# Fitting a minibinder to the sheet of pufferfish interleukin-17C-2

A flat, greasy protein surface poses an awkward chemical problem: a binder has to cover its hydrocarbon side chains while accommodating the polar backbone and charged residues around them. This site on Interleukin-17C-2 from Takifugu consisted mostly of strands, bordered by loops and short helices. The binder was an 82-residue miniprotein that presented its own strands to them.

Target sequence (possibly one domain of the protein): MTISLGSLLLFGERPLCAGGSQCVSEDEANQRLERFHKNRPTPTFTDHQTTCEKVRQLFEDVAPQLKGEHMRQRSVSPWRYRIDHNINRSPADIAMAECLCKGCILEQKETHDYNSVSVTTHIKVLYKNPCPDDPGKYLMKHEYFKVSVGCICVEPKRSS

Starting binder: MEIKVVSLEAKNAEEALRKLLRELEKLLKEIKGNAQIYLTAGFKDKETGDDYLLFMYVFVDSEDGDIEINVHVYRDIPRRRR

Structure prediction before any mutation:
């Protein structure tokens, strides 16, 4: 079951933004990226070394201090966060969930009777792309970027 | 851009949302610029025993004062009967 907040289109008289293909200088392009989302240093996630087996072992230990742990470590479909970095995009850094297991951790064991799959959402980003016929110039393009925000455990897709 | 992660457990969907929004409010007071906030809550349906995961992704644009909130709820595979 998925509940998503949809966008509402209200403006029938709004002009079309069809003329956004003008090439701009690199300085202008970088200024537009900075104005769209100001970047700040991104902290390094401490769980970059976490693996499926390490999380499975945490289930076995049942340590008291694991109560209230982050859902990403306690889920049957555990995940970690990694930074997706792209200097030609604003924001340049986006945290992305990555499923730690291919299967799911059930009864303190990874089972492949089920699959871990990513849960995604979308955010608006701004890209700086090279102009094909104008070296040193760039096109700026707004796009929706798919962001993985966590993982769920699902039954395998059946063969047809 | 600040990146924050929060997760918690709740008794049901209403409590999950209430708790996550309270945590979000705390984070918004601390954050002084653009931000990406990943909030997750787990809860169980008392009637069916089904497990659920609620994902809340929040994108803050401090220049415009805008906040985009995306909420998704999924039924998960039950961990184990208790």
């Amino acid at each position: 079951m998925t509940i998503s907040l949809g966008s509402l289109l209200l403006f029938g008289e709004r002009p079309l933004c069809a003329g956004g293909s003008q090439c701009v200088s690199e300085d202008e392009a970088n200024q537009r990226l900075e104005r769209f989302h100001k970047n700040r240093p991104t902290p390094t996630f401490t769980d970059h070394q976490t693996t499926c087996e390490k999380v499975r072992q945490l289930f076995e230990d049942v340590a008291p201090q694991l109560k209230g742990e982050h859902m990403r470590q306690r889920s049957v479909s555990p995940w970690r966060y990694r930074i997706d970095h792209n200097i030609n995009r604003s924001p340049a850094d986006i945290a992305m969930a990555e499923c730690l297991c291919k299967g799911c951790i059930l009864e303190q064991k990874e089972t492949h009777d089920y699959n871990s799959v990513s849960v995604t959402t979308h955010i608006k980003v701004l890209y700086k792309n090279p102009c094909p016929d104008d070296p040193g110039k760039y096109l700026m393009k707004h796009e929706y970027f798919k962001v993985s925000v966590g993982c769920i455990c699902v039954e395998p897709k059946r063969s047809s | 851009m600040e990146i924050k992660v929060v997760s918690l457990e709740a008794k049901n969907a209403e409590e999950a949302l209430r708790k996550l929004l309270r945590e979000l409010e705390k984070l918004l007071k601390e954050i002084k610029g653009n931000a990406q906030i990943y909030l997750t809550a787990g809860f169980k349906d008392k009637e069916t025993g089904d497990d659920y995961l609620l994902f809340m992704y929040v994108f803050v644009d401090s220049e415009d004062g805008d906040i985009e909130i995306n909420v998704h709820v999924y039924r998960d595979i039950p961990r184990r009967r208790r």

All structures and effects here came from comparing predicted interfaces, and nothing was measured. Each round mutated the reference, meaning the best design up to that point. Mutated residues always belong to the binder.

1. Tyr74Phe, Ile77Leu and Pro78His together were computed to be unfavorable. On strand 4, Phe74 kept the tyrosine's contacts with target Val119 and Ile152. In the following loop, Leu77 added a backbone hydrogen bond to target Cys153, and His78 reached target Leu106 and Tyr114. These gains did not explain the setback.

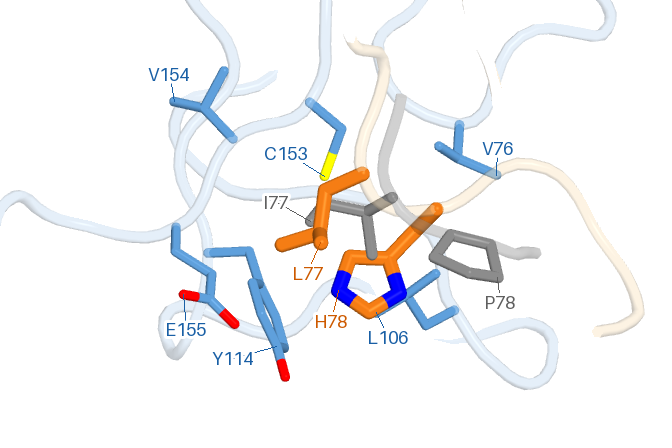
Ile77Leu and Pro78His near target Leu106, Tyr114 and Cys153, with old side chains in gray, new ones in orange and target residues in blue. In every panel, a dashed line is a polar contact in that particular model; only those that persist from model to model count as bonds in the text.

2. Tyr38Phe, on strand 2, was computed to be strongly favorable and became the reference. The tyrosine had lain against target Tyr81, Ala95 and Val149 and hydrogen-bonded to the Ala95 backbone. Phenylalanine gave up that bond but kept the packing. A buried hydroxyl has to shed its water, and in this hydrophobic spot the bond probably failed to repay that cost.

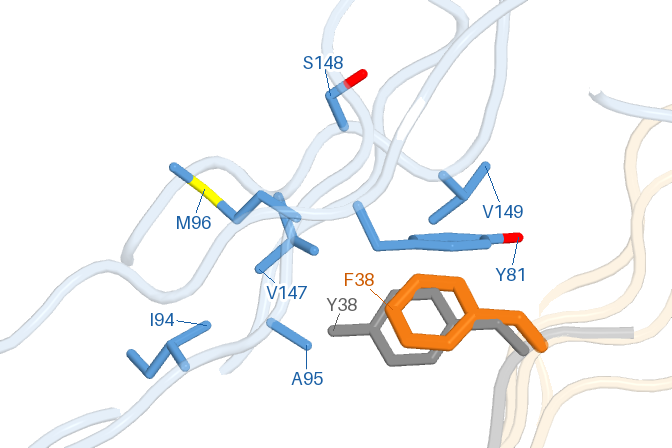
Tyr38Phe among target Tyr81, Ala95 and Val149.

3. The combination of Glu9Asp, Phe55Leu and Glu63Lys was computed to be unfavorable. Asp9 preserved the salt bridge to target Arg74, while Lys63 only grazed the target. On strand 3, Leu55 still met target Trp79, Val119 and Gly150 but no longer reached Val149 or Ile152. Poorer coverage by the smaller side chain was a plausible cause, though it was not tested alone.

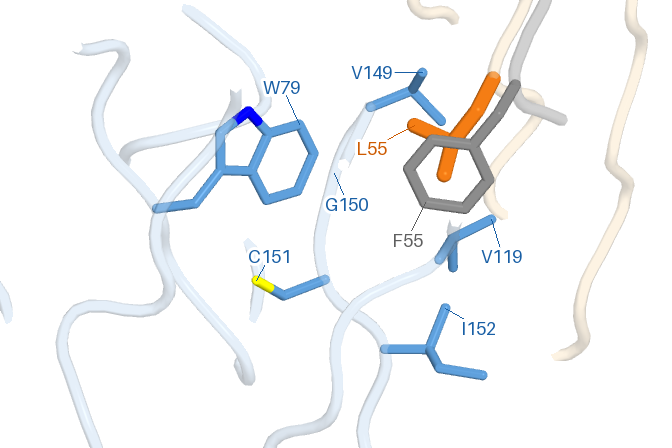
Phe55Leu beside target Trp79, Val119, Val149 and Ile152.

4. Thr40Pro was computed to be unfavorable. Threonine had touched target Met71 and Trp79, whereas proline touched only Met71, and binder Ser7 lost its hold on target His70 and Met71. Proline lacks the backbone NH used in strand pairing, so it may have distorted strand 2 and its neighbor.

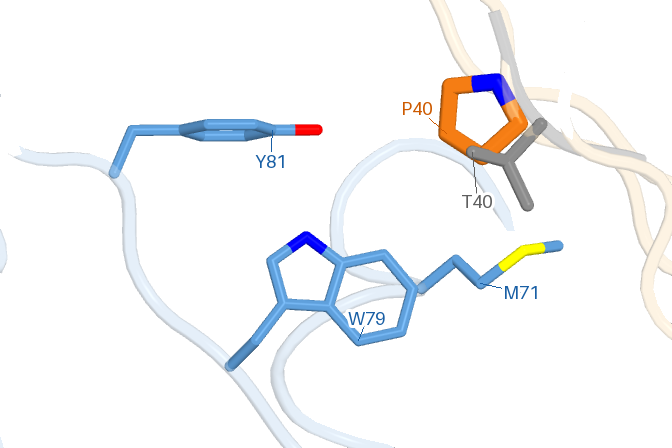
Thr40Pro near target Met71, Trp79 and Tyr81.

5. For Phe38Trp, Tyr57Ile and Glu68Asp, the computed effect was strongly unfavorable. Trp38 kept the phenylalanine's partners and added target Val147. On strand 3, Tyr57 had spanned target Thr121, Ile123, Val147 and Val149, of which isoleucine retained only Val149. Position 68 had hardly been in contact. Crowding at 38 and lost coverage at 57 could both have contributed.

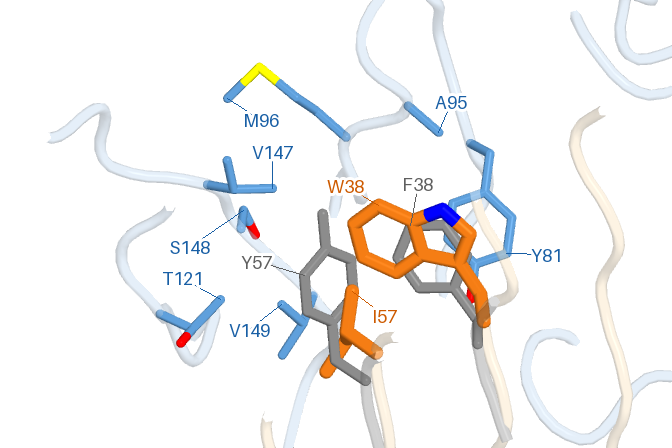
Phe38Trp and Tyr57Ile with target Tyr81, Ala95, Thr121, Val147 and Val149.

6. Ser7Asp, on strand 1, was computed to be neutral, and the reference stayed. Like serine, aspartate rested against target His70 and Met71 and hydrogen-bonded to the Met71 backbone. Either small polar side chain apparently served at this edge.

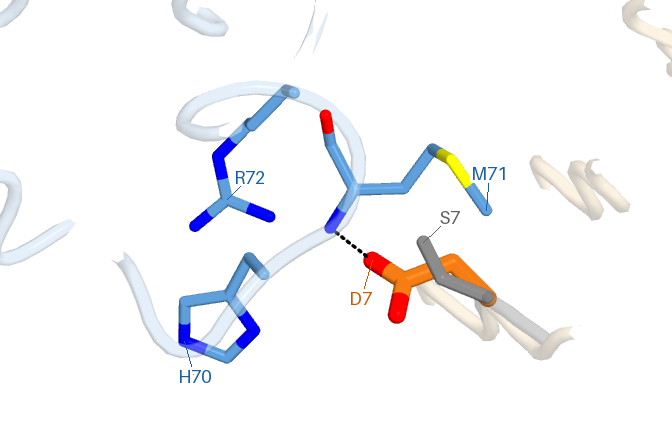
Ser7Asp beside target His70, Met71 and Arg72.

7. Ser7Thr was computed to make no real difference. Threonine still touched target Met71 but lost both the hydrogen bond and the contact with His70, which suggested that neither counted for much.

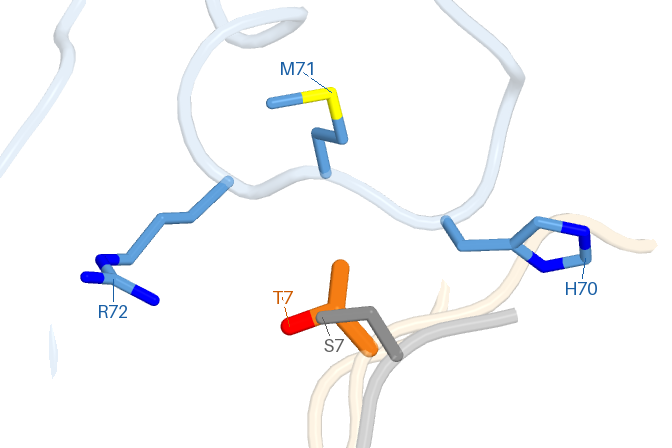
Ser7Thr beside target His70, Met71 and Arg72.

8. Met1Ala, Asp64Glu and Tyr74Ser were computed to be unfavorable as a set. Ala1 traded packing against target Pro91 for a backbone hydrogen bond with Lys38. Glu64 lost the loop's salt bridge to target Arg35, and Ser74 kept target Ile152 but let go of Val119. Each mutation gave something up, so the blame could not be assigned.

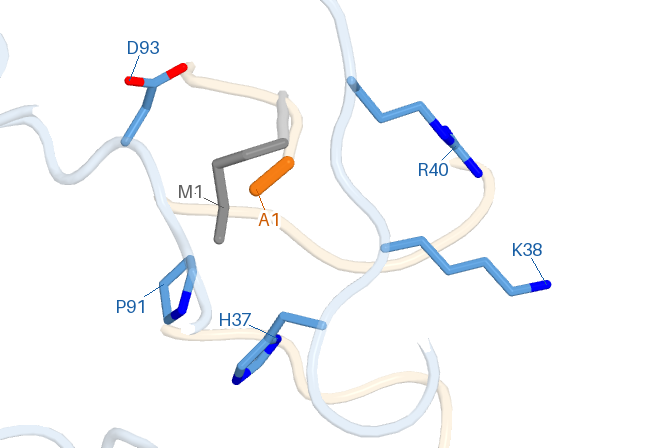
Met1Ala near target Lys38 and Pro91.

9. Gly33Ala, Phe55Tyr and Asp61Leu were jointly computed to be unfavorable. Ala33 picked up target Arg40, and position 61 remained marginal. Tyr55 hydrogen-bonded to the backbone of target Cys151 but lost Val149 and Ile152, just as leucine had. The new bond may have been poor compensation for that hydrophobic packing.

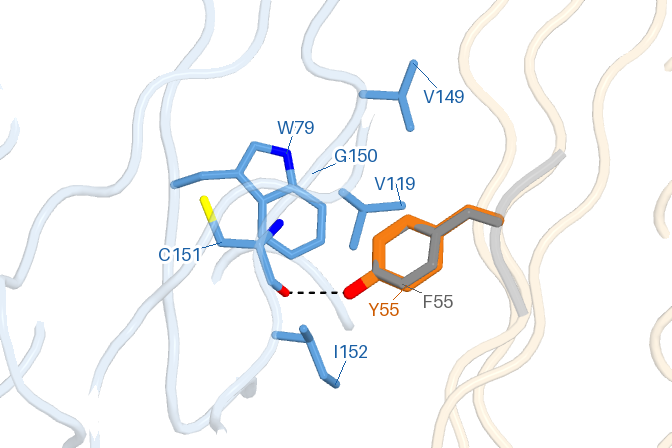
Phe55Tyr with target Trp79, Val149, Cys151 and Ile152.

10. With Met1Phe, Glu9Arg and Gly33Ser, the computed change was unfavorable. Phe1 kept target Pro91 and added His37 and a backbone bond to Lys38, while Ser33 reached target Arg40. However, Arg9 put a positive charge beside target Arg74, where glutamate had formed a salt bridge. That repulsion seemed the likeliest cause.

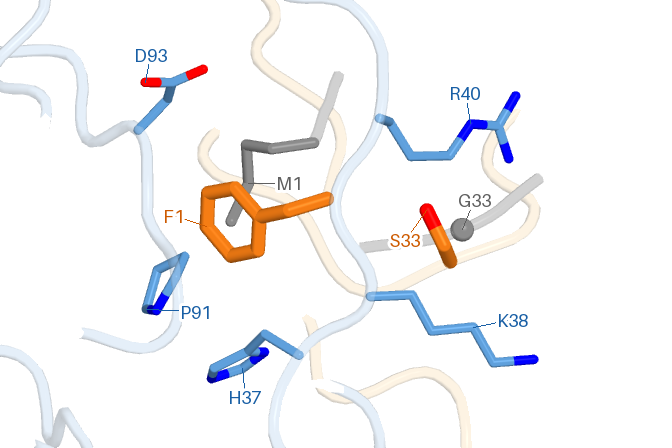
Met1Phe and Gly33Ser near target His37, Lys38, Arg40 and Pro91.

11. Ile3Val, Ser7Asp and Asp76Ala were computed to be favorable, and all three passed into the reference. On strand 1, Val3 covered target Pro43, Phe45 and Ala95 as isoleucine had, and Asp7 kept the serine's contacts. Position 76 only brushed target Val76 and Cys153 before and after, although binder Ile77 gained target Leu106. Ser7Asp alone had been neutral, which pointed toward the other mutations, but the contacts gave no clear explanation.

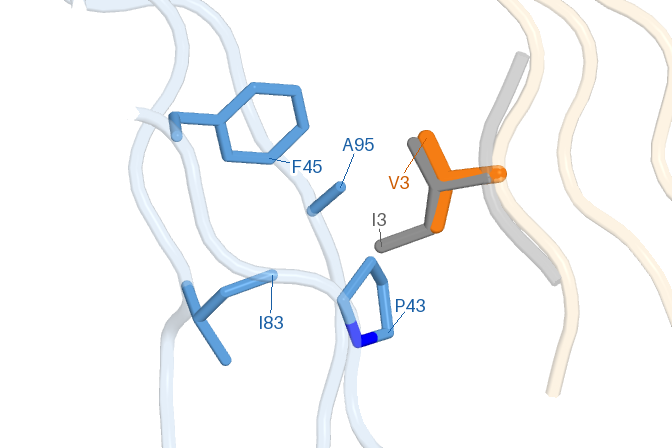
Ile3Val against target Pro43, Phe45 and Ala95.

12. Phe38Trp on its own was computed to be strongly unfavorable. Tryptophan touched the same target residues, Tyr81, Ala95 and Val149, while binder Gln36 lost its packing against Ala95 and binder Asn34 lost target Phe36. The larger ring was probably too bulky for the space, and it could have accounted for much of the loss in round 5.

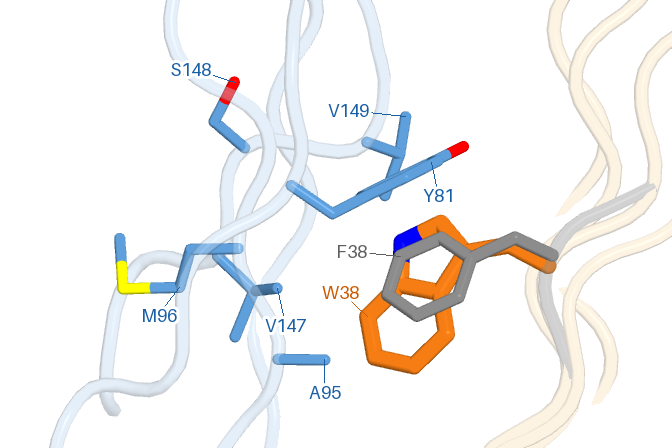
Phe38Trp among target Tyr81, Ala95 and Val149.

13. Glu2Pro, Phe38Trp and Glu68Leu were computed to be strongly unfavorable in combination. Pro2 gained target Asn39, Leu68 stayed at the fringe, and binder Tyr57 lost target Ile123. Trp38 again kept the phenylalanine's partners, and its companions evidently did not offset the penalty it had carried alone.

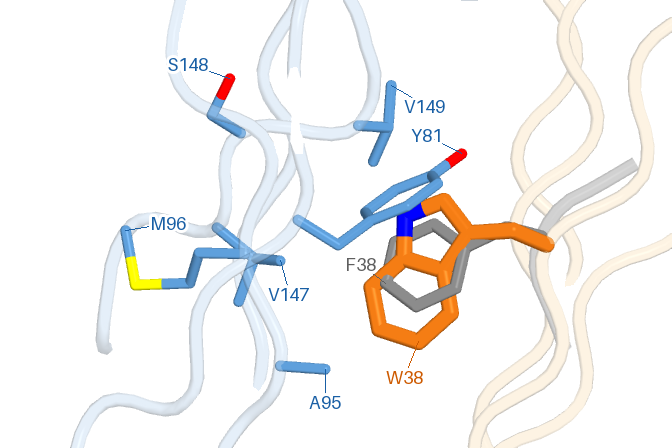
Phe38Trp with target Tyr81, Ala95, Val147 and Val149.

14. Asp7Ser, Phe38Tyr and Asp61Asn had a strongly unfavorable computed effect. Ser7 lost target Met71, and Asn61 exchanged a salt bridge with target Arg35 for a hydrogen bond to the Phe36 backbone. Tyr38 regained its bond to target Ala95. Because this reversed the large gain of round 2, the returning hydroxyl was the leading suspect.

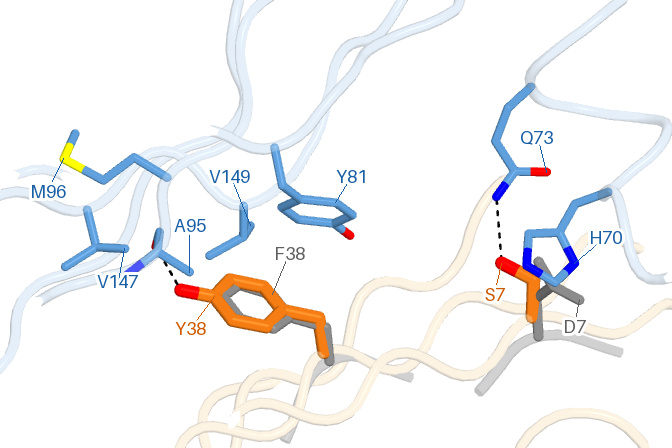
Phe38Tyr and Asp7Ser with target His70, Tyr81, Ala95 and Val149.

15. Ala41Lys, on strand 2, was computed to be strongly unfavorable. Both residues only skimmed target Met71, so the contacts offered no explanation. Neighboring side chains on a strand point in opposite directions, and with Thr40 facing the target, the long, charged lysine may have disturbed the binder's own core.

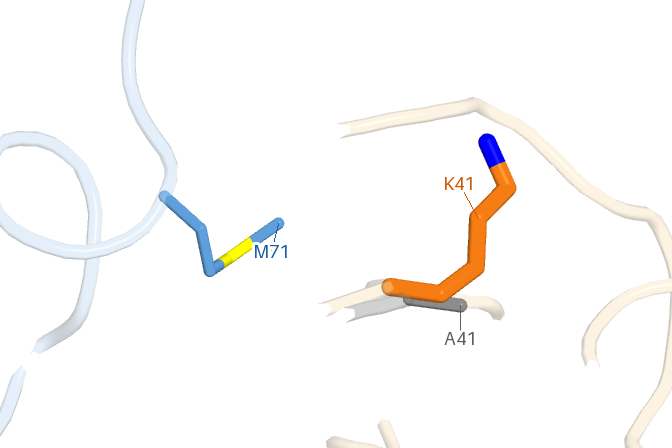
Ala41Lys near target Met71.

16. Ile77Leu alone was computed to be neutral and was not kept. Leucine held on to target Leu106 and swapped Val76 for Tyr114 and Cys153. The loop seemed to accept either hydrophobic shape, hinting that the other mutations had caused the setback in round 1.

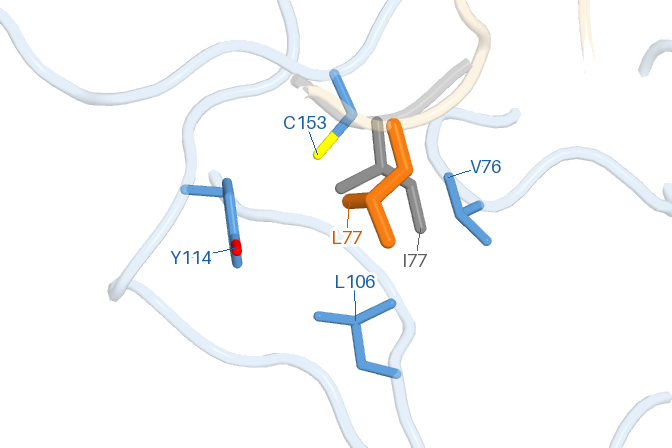
Ile77Leu with target Val76, Leu106, Tyr114 and Cys153.

17. Gly42Ala, on strand 2, was computed to leave things about level and was not adopted. The added methyl group packed against target Met71, which glycine had scarcely reached. Meanwhile binder Leu53 lost Met71 and binder Asp7 lost target His70, so the gain and losses may have canceled.

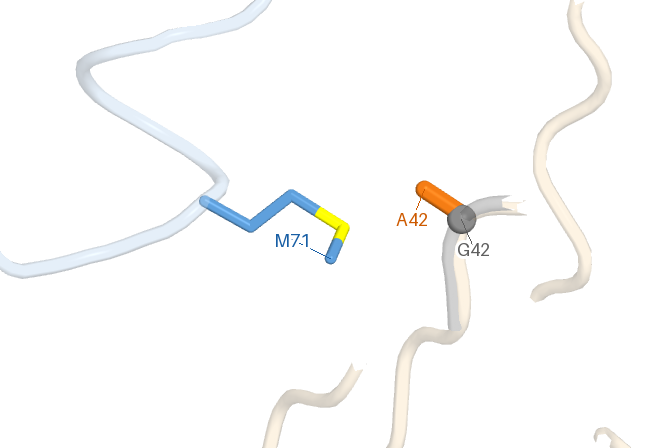
Gly42Ala beside target Met71.

The best design overall was the reference from round 11, carrying Ile3Val, Ser7Asp, Tyr38Phe and Asp76Ala. It was computed to be far more favorable than the start, and its interface was predicted with confidence.

Final binder: MEVKVVDLEAKNAEEALRKLLRELEKLLKEIKGNAQIFLTAGFKDKETGDDYLLFMYVFVDSEDGDIEINVHVYRAIPRRRR

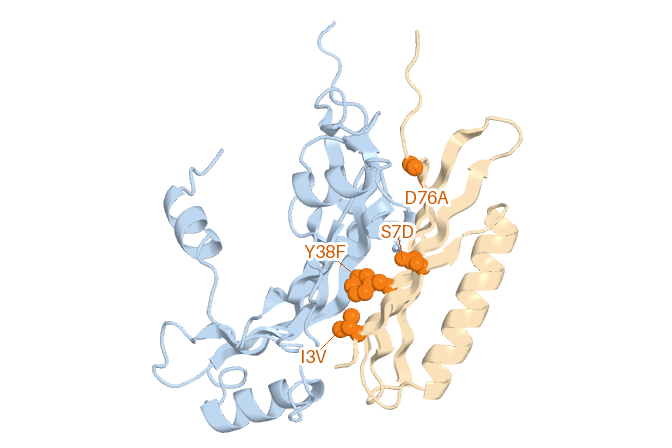
The whole final complex, with the target in pale blue, the binder in pale orange and side chains that differ from the start as orange spheres.

The predictions favored an aromatic center laid across the target's strands. The clearest preference was for phenylalanine at binder position 38, against target Tyr81, Ala95 and Val149, where both a hydroxyl and a larger ring were costly. Binder Phe55 covered target Trp79, Val119, Val149 and Ile152, and binder Tyr57 covered the patch around Ile123 and Val147. Binder Tyr74 extended the packing over Val119 and Ile152. Support for keeping those three was weaker, since they were changed only alongside other residues.

Around that center, the modeled interface suited a modest hydrophobic residue at binder positions 3 and 77, an acid at 9 facing target Arg74, and acids at 61, 63 and 64 near target Arg35. Position 7 tolerated several small polar residues. The predictions argued against proline at 40, lysine at 41 and, less directly, a positive charge at 9. An extra hydrogen bond was no guarantee of better predicted binding when it brought a polar group into the hydrophobic center.